A tryptophan on a helix near the N-terminus was the most distinctive residue of the site, which also took in the first residues of the chain and a neighboring patch of loops and strands. The target was a polysaccharide biosynthesis domain-containing protein from Platyhelminthes, possibly a single domain of it.

Target sequence: MPPELELCWATKAYQHAEIHFNLLCALPDTRLLKLTSLDDVIYQRFEEIFNGMELKSMDELQLKSESSKATWRDFCNEFKEKVDDFNFATLLRLDASKGYDATNTCIVPRIQFLTIEIARNRRGLNDTRTLQKYNKKIS

Starting minibinder sequence: NDLLKKAKQLLLKGEDDELDEVIEELIREVKYQMKKAERILEEGDGSSEDGREEIFNIAVFLYQAKEFLEEVERRRQ

Co-folded model of the target and the binder:
């Protein structure tokens, strides 16, 4: 086993995505899912800063525009020393009604992933019955 | 990835010498794909649809290769 493979950010990102998706599919109600000890603070700040942001089906260009990047940079910096691994490369689903696949993922900082998925959970956008359609083994 | 499929088949058949040769190839491919993923992210190309899809496919391959190599190590204990 090459040691660099075990520590590779890409394997960690995919493993994290697999764990997250299995959790979304296994819970009867994702509205109650806690992702961090700071979920309430993160969600409150998200609502204050990103009022009206569409979360169900996101466009990567929307996330990566210069204005969006500037706003997200400032938001993420608020949590720099409060959230472990806040800047780790993390896979984010673009469409919350679908699973992780090649056309429905992008890489974002861990804190951006957490913020979006906390909001998706609390707004009921991570519907377990819908997501279970995509609960297939990757091979 | 054809290498990973071939390696899995050789493990099931118990073809240890041939498996070792394919594992060496697999490790070389793993290292190549790790560098490729880093290059895509450094160049900012991960914002394109093609770059985004390539990153996901690399991540799947690397994770599956890690799981396979762990299984080989377990069987050889």
């Amino acid at each position: 086993m090459p040691p660099e493979l075990e520590l590779c950010w890409a394997t960690k990102a995919y493993q994290h995505a697999e764990i997250h998706f299995n959790l979304l599919c296994a819970l009867p109600d994702t509205r109650l899912l806690k992702l961090t000890s700071l979920d309430d603070v993160i969600y409150q700040r998200f609502e204050e800063i990103f009022n009206g942001m569409e979360l169900k089906s996101m466009d990567e260009l929307q996330l990566k525009s210069e204005s969006s990047k500037a706003t997200w940079r400032d938001f993420c910096n608020e949590f720099k020393e409060k959230v472990d691994d806040f800047n780790f490369a993390t896979l984010l689903r673009l469409d919350a009604s679908k699973g992780y696949d090649a056309t429905n993922t992008c890489i974002v900082p861990r804190i951006q992933f957490l913020t979006i998925e906390i909001a998706r959970n609390r707004r009921g956008l991570n519907d377990t019955r819908t997501l279970q359609k995509y609960n297939k083994k990757i091979s | 990835n054809d290498l990973l499929k071939k390696a899995k088949q050789l493990l099931l058949k118990g073809e240890d010498d041939e498996l070792d040769e394919v594992i060496e190839e697999l490790i070389r491919e793993v290292k190549y794909q790790m560098k490729k993923a880093e290059r895509i992210l450094e160049e900012g190309d991960g914002s394109s649809e093609d770059g985004r899809e390539e990153i996901f496919n690399i991540a799947v391959f690397l994770y599956q290769a890690k799981e396979f190599l762990e299984e080989v190590e377990r069987r050889r204990q």

The 77-residue binder initially met the target through its second and third helices. All structures and binding effects described here were computed, and experiments might show otherwise. Each design was made from, and compared with, the best one so far, called the template.

## Design 1: A59T

For the A59T variant, predicted affinity improved. Position 59, on binder helix 3, lay against target A10 with either side chain, so the added bulk of threonine may have filled the space better. Elsewhere, binder I55 lost contact with target W9, and binder E70 no longer sat near the like-charged target E6. A59T was carried forward.

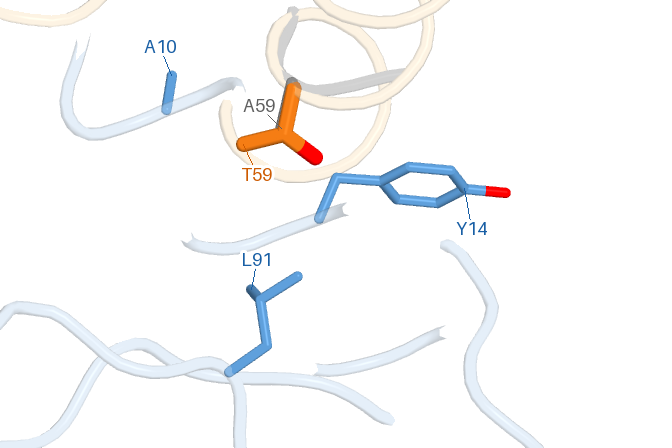
A59T beside target A10, Y14 and L91, with the old side chain in gray, the new one in orange and target residues in blue. These views use one predicted model apiece and draw its polar contacts as dashes; only those that persist from model to model count as bonds in the text.

## Design 2: I27M

By the model's reckoning, the I27M variant bound about as well as the template. On helix 2, methionine rested against target P2 just as isoleucine had, suggesting that either nonpolar shape could cover the proline ring. I27 was retained.

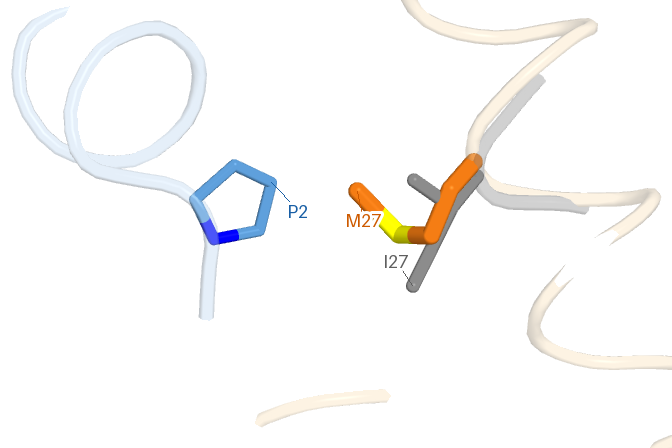
I27M beside target P2.

## Design 3: E53L

Swapped into the template, E53L impaired predicted binding. Leucine, early in helix 3, kept the glutamate's contacts with target loop residues A102 and T103, but binder F56 lost contact with target L91. Leucine may have shifted the fit of this nearby aromatic ring. It was not adopted.

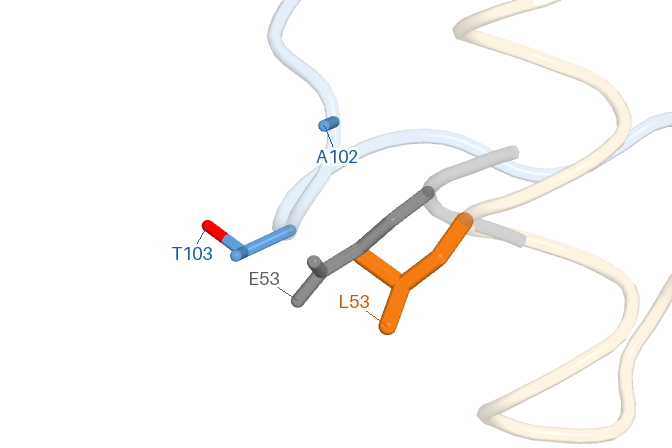
E53L beside target A102 and T103.

## Design 4: R52P/L62M

Incorporating R52P/L62M reduced computed affinity. On helix 3, R52 had formed a salt bridge with target E60 and reached L94 and C106, whereas proline only touched E60. M62, further along that helix, kept target L5 and added A10. Binder L41 gained target I107, while binder M34 lost L5. Losing the arginine's charge and reach was a plausible cause, but the two replacements were not separated, and neither was kept.

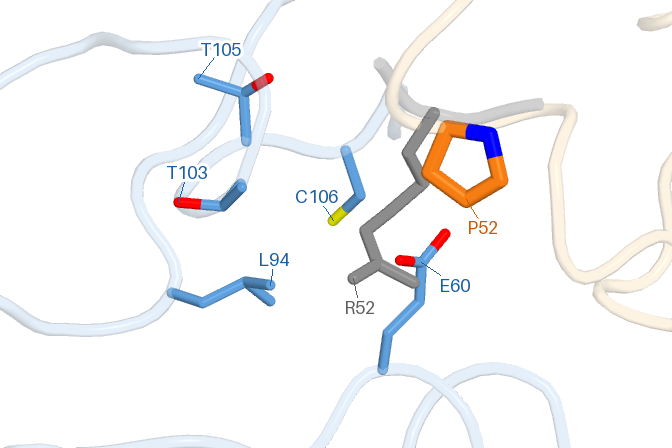
R52P with target E60, L94, T103, T105 and C106.

## Design 5: V30R

When V30R was introduced, predicted binding was greatly weakened. The valine on helix 2 had made a nonpolar contact with target L5, and the variant could not be placed reliably on the target. A long, charged side chain probably suited this hydrophobic spot poorly. V30 stayed.

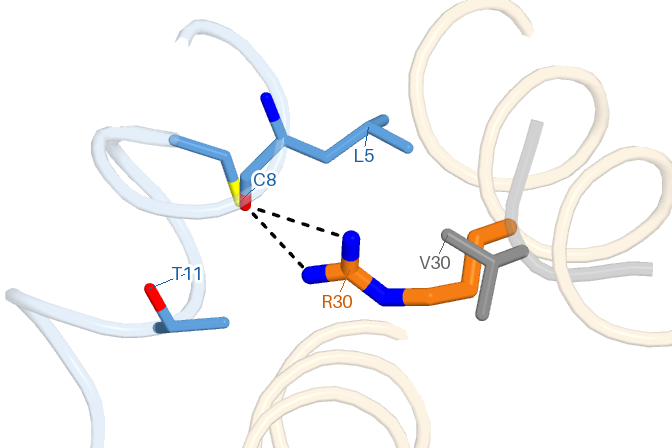
V30R with target L5, C8 and T11.

## Design 6: L69A

For the L69A variant, modelled affinity fell sharply. L69, late in helix 3, had lain against target M1. No dependable binding mode emerged with alanine, whose methyl group was presumably too short to support the methionine. The template was unchanged.

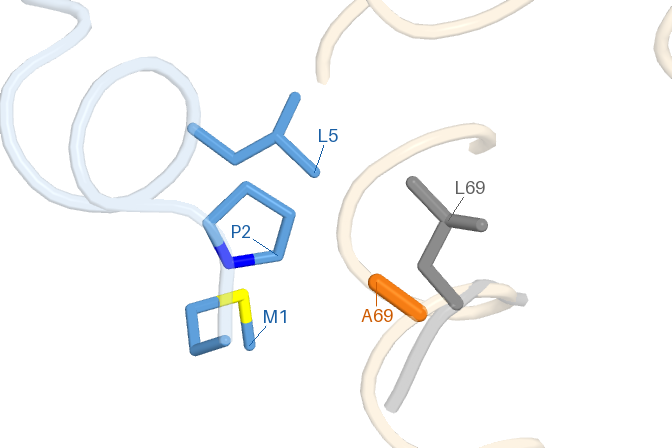
L69A with target M1, P2 and L5.

## Design 7: T59N/E73L

The model judged T59N/E73L a far weaker binder than the template. T59 had contacted target A10, and E73, toward the end of helix 3, had hydrogen-bonded to the backbone of target M1. Asparagine brought a polar amide to the first position, while leucine could not form the bond at the second. The variant's placement was uncertain, and either replacement could have been responsible. Both were discarded.

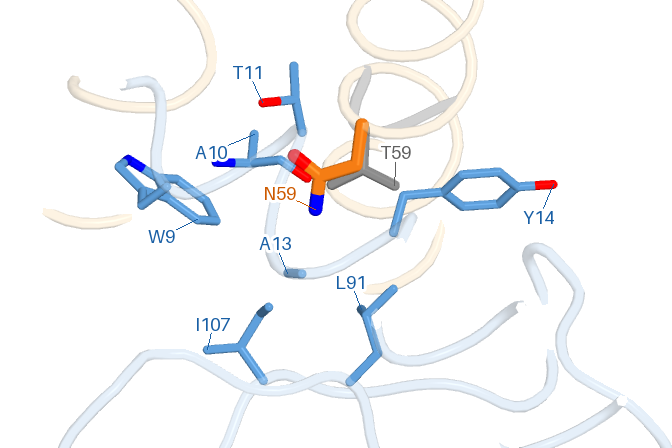
T59N, laid onto the earlier design's pose, with target residues including W9, A10, Y14 and I107.

## Design 8: R52K

Placed in the template, R52K severely impaired predicted binding. The model found no convincing complex, although lysine preserved the positive charge that had paired with target E60. Arginine's longer reach and flat guanidinium group, which offers more hydrogen bonds, may therefore have mattered beside target L94 and C106. R52 was retained.

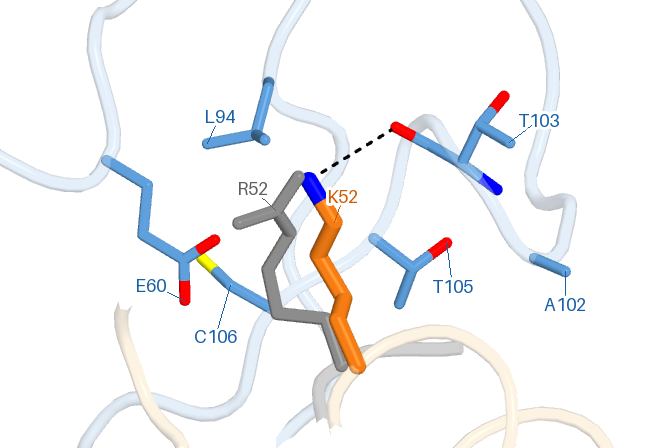
R52K with target residues including E60, L94, T103 and C106.

## Design 9: L62R

Incorporating L62R greatly reduced expected affinity. Leucine had met target L5, and the arginine variant had no well-defined position on the target. As at binder position 30, a bulky charged group was probably hard to accommodate near this leucine. The replacement was dropped.

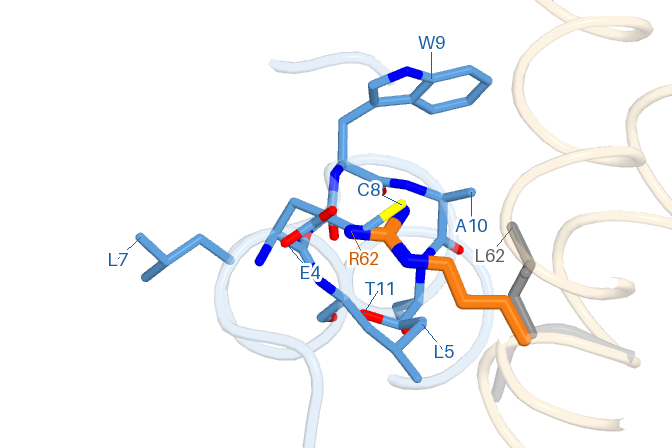
L62R, laid onto the earlier design's pose, with target residues including L5, C8, A10 and T11.

## Design 10: E53I

With E53I in the template, predicted binding improved. Isoleucine contacted target A102 and T103, as glutamate and leucine had, so these contacts did not explain the gain. Because leucine had fared worse, hydrophobicity alone was insufficient. Branching closer to the backbone may have fitted the loop better and spared the contact between binder F56 and target L91. E53I was carried forward.

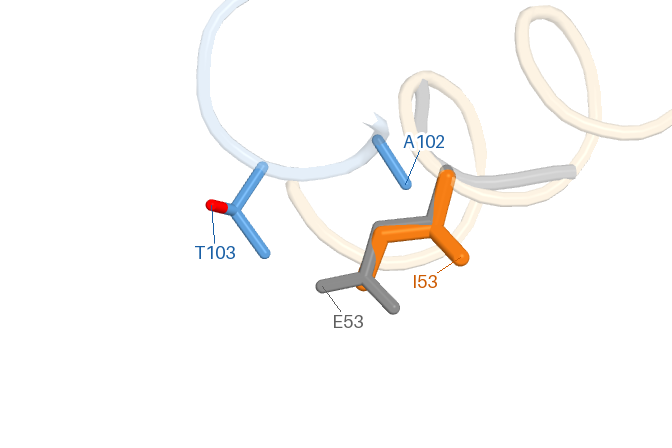
E53I beside target A102 and T103.

## Design 11: V60K

For the V60K variant, computed affinity rose. Like valine, lysine on helix 3 lay against target Y14, where its methylene chain could cover the ring while leaving the charge exposed. Binder E38 also gained a hydrogen bond to target W9, and binder T59 and Y63 reached target Y14 and T11, respectively. The benefit may thus have come from a closer overall fit. V60K joined the template.

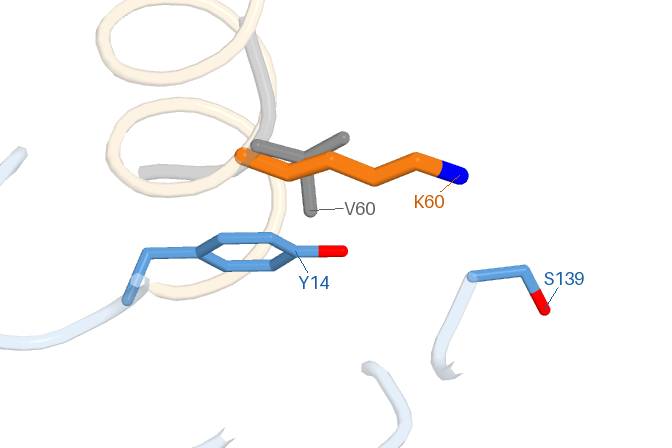
V60K with target Y14 and S139.

## Design 12: A37G

According to the model, A37G bound about as well as the template. Alanine on helix 2 had rested against target W9, which glycine only grazed. Binder E38 lost its hydrogen bond to W9, but binder T59 gained contact with that residue, perhaps compensating. A37 was kept.

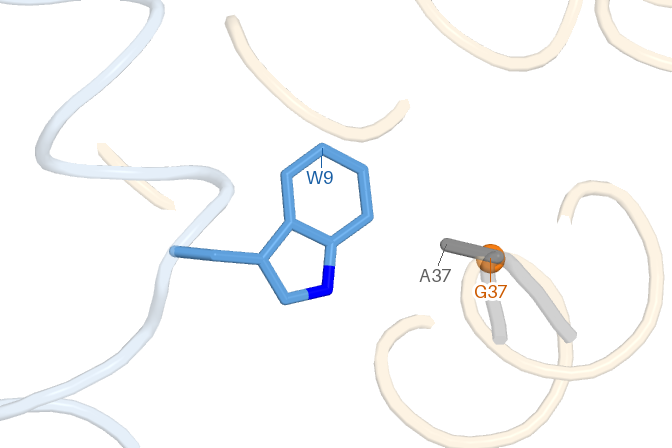
A37G beside target W9.

## Design 13: K66T

Swapped into the template, K66T greatly impaired modelled binding. Threonine on helix 3 kept the lysine's contacts with target M1, L5 and T11 but did not reach E6. Binder E70 again lay near E6, so the lysine may have been offsetting repulsion between these glutamates. The hydrogen bond from binder E38 to target W9 also disappeared, although that loss had been tolerated with A37G. K66 stayed.

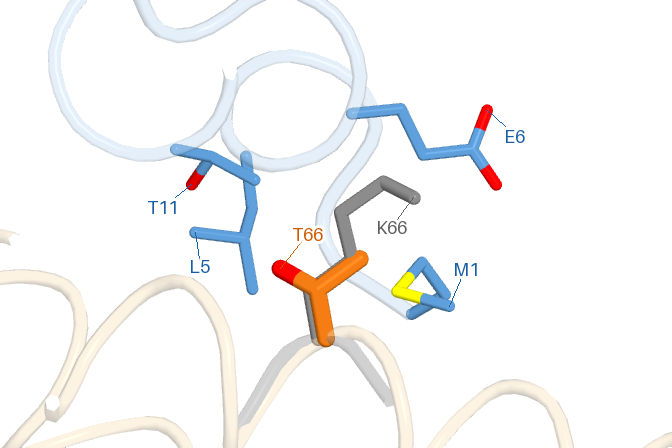
K66T with target M1, L5, E6 and T11.

## Design 14: E70A

Incorporating E70A left predicted affinity about the same. The glutamate on helix 3 had touched target M1, and alanine nearly lost this contact. Binder E73 now lay against M1 and may have taken over the role. The replacement was not adopted.

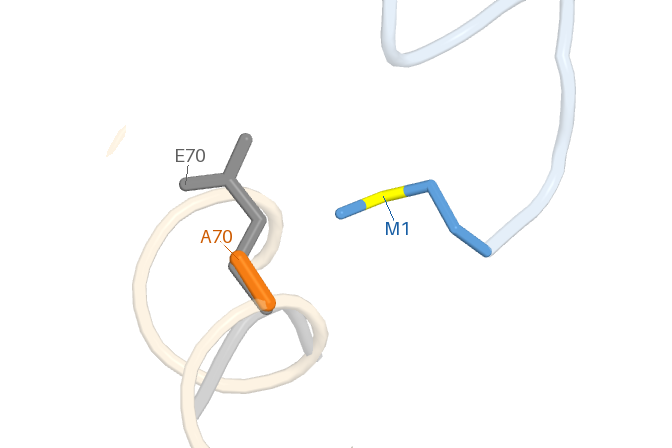
E70A beside target M1.

## Design 15: S47Y/L62A

When S47Y/L62A was introduced, predicted binding improved. In the loop before helix 3, serine had only skirted target E60 and K64, whereas tyrosine spread across L63, K64 and C106. A62 largely gave up the leucine's contact with target L5. Binder M34 shifted from target E4 toward W9 and A10, binder K66 left L5, and binder R52 exchanged its packing against E60 for a hydrogen bond to the T103 backbone. The aromatic ring may have added buried surface, and alanine may have let the helices settle, but neither was tested alone. Both were carried forward.

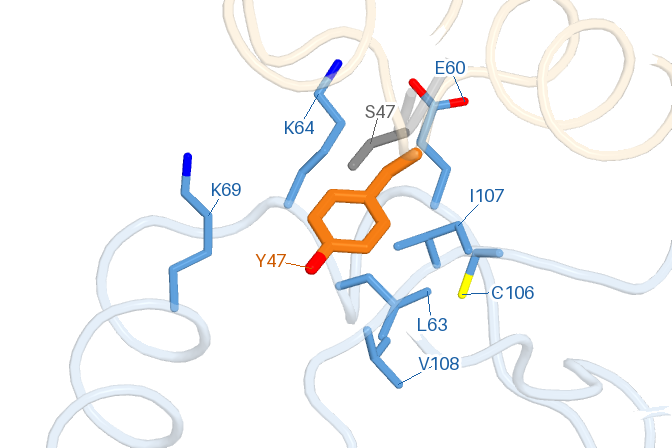
S47Y with target residues including E60, L63, K64 and C106.

## Design 16: G46S

For the G46S variant, predicted affinity held roughly steady. The loop glycine had only brushed target C106, and serine made no consistent contact, suggesting that this position lay outside the interface proper. G46 was retained.

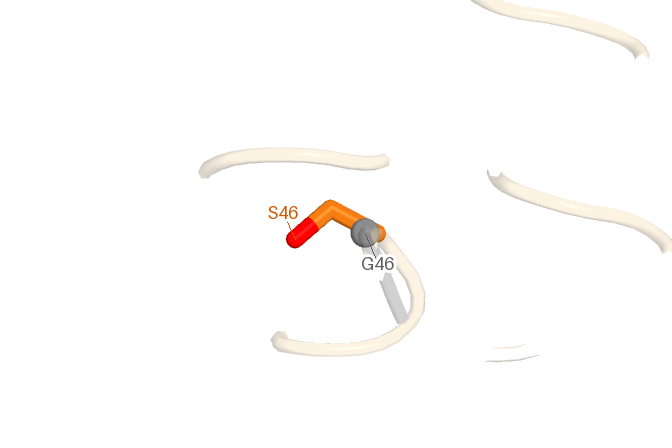
G46S, with no target residue close enough to be drawn.

## What the predictions favored

Design 15, carrying S47Y/E53I/A59T/V60K/L62A, was the best overall. It had a confidently modelled interface and was predicted to bind far better than the starting design.

Final sequence: NDLLKKAKQLLLKGEDDELDEVIEELIREVKYQMKKAERILEEGDGYSEDGRIEIFNITKFAYQAKEFLEEVERRRQ

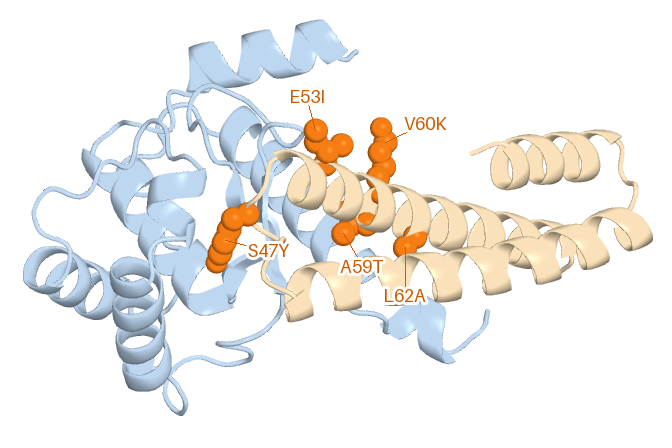
The final complex, with the target in pale blue, the binder in pale orange and side chains that differ from the start as orange spheres.

At the target's N-terminus, the predictions favored nonpolar binder residues, V30 against target L5 and L69 against target M1, together with lysine at binder position 66. Along the target helix bearing W9 and Y14, they favored threonine at binder position 59 and lysine at 60. Binder M34, L41, F56 and Y63 also made up much of the interface but were never varied.

On the target's loop and strand patch, the preferred binder residues were arginine at 52, which finally hydrogen-bonded to the backbone of target T103 and T105, and isoleucine at 53. Tyrosine at 47 was favored in combination with alanine at 62. Binder positions 27, 37, 46 and 70 tolerated the replacements tried. The predictions argued against arginine at 30 or 62, shorter side chains at 66 or 69, lysine at 52, leucine at 53, and the pairs R52P/L62M and T59N/E73L.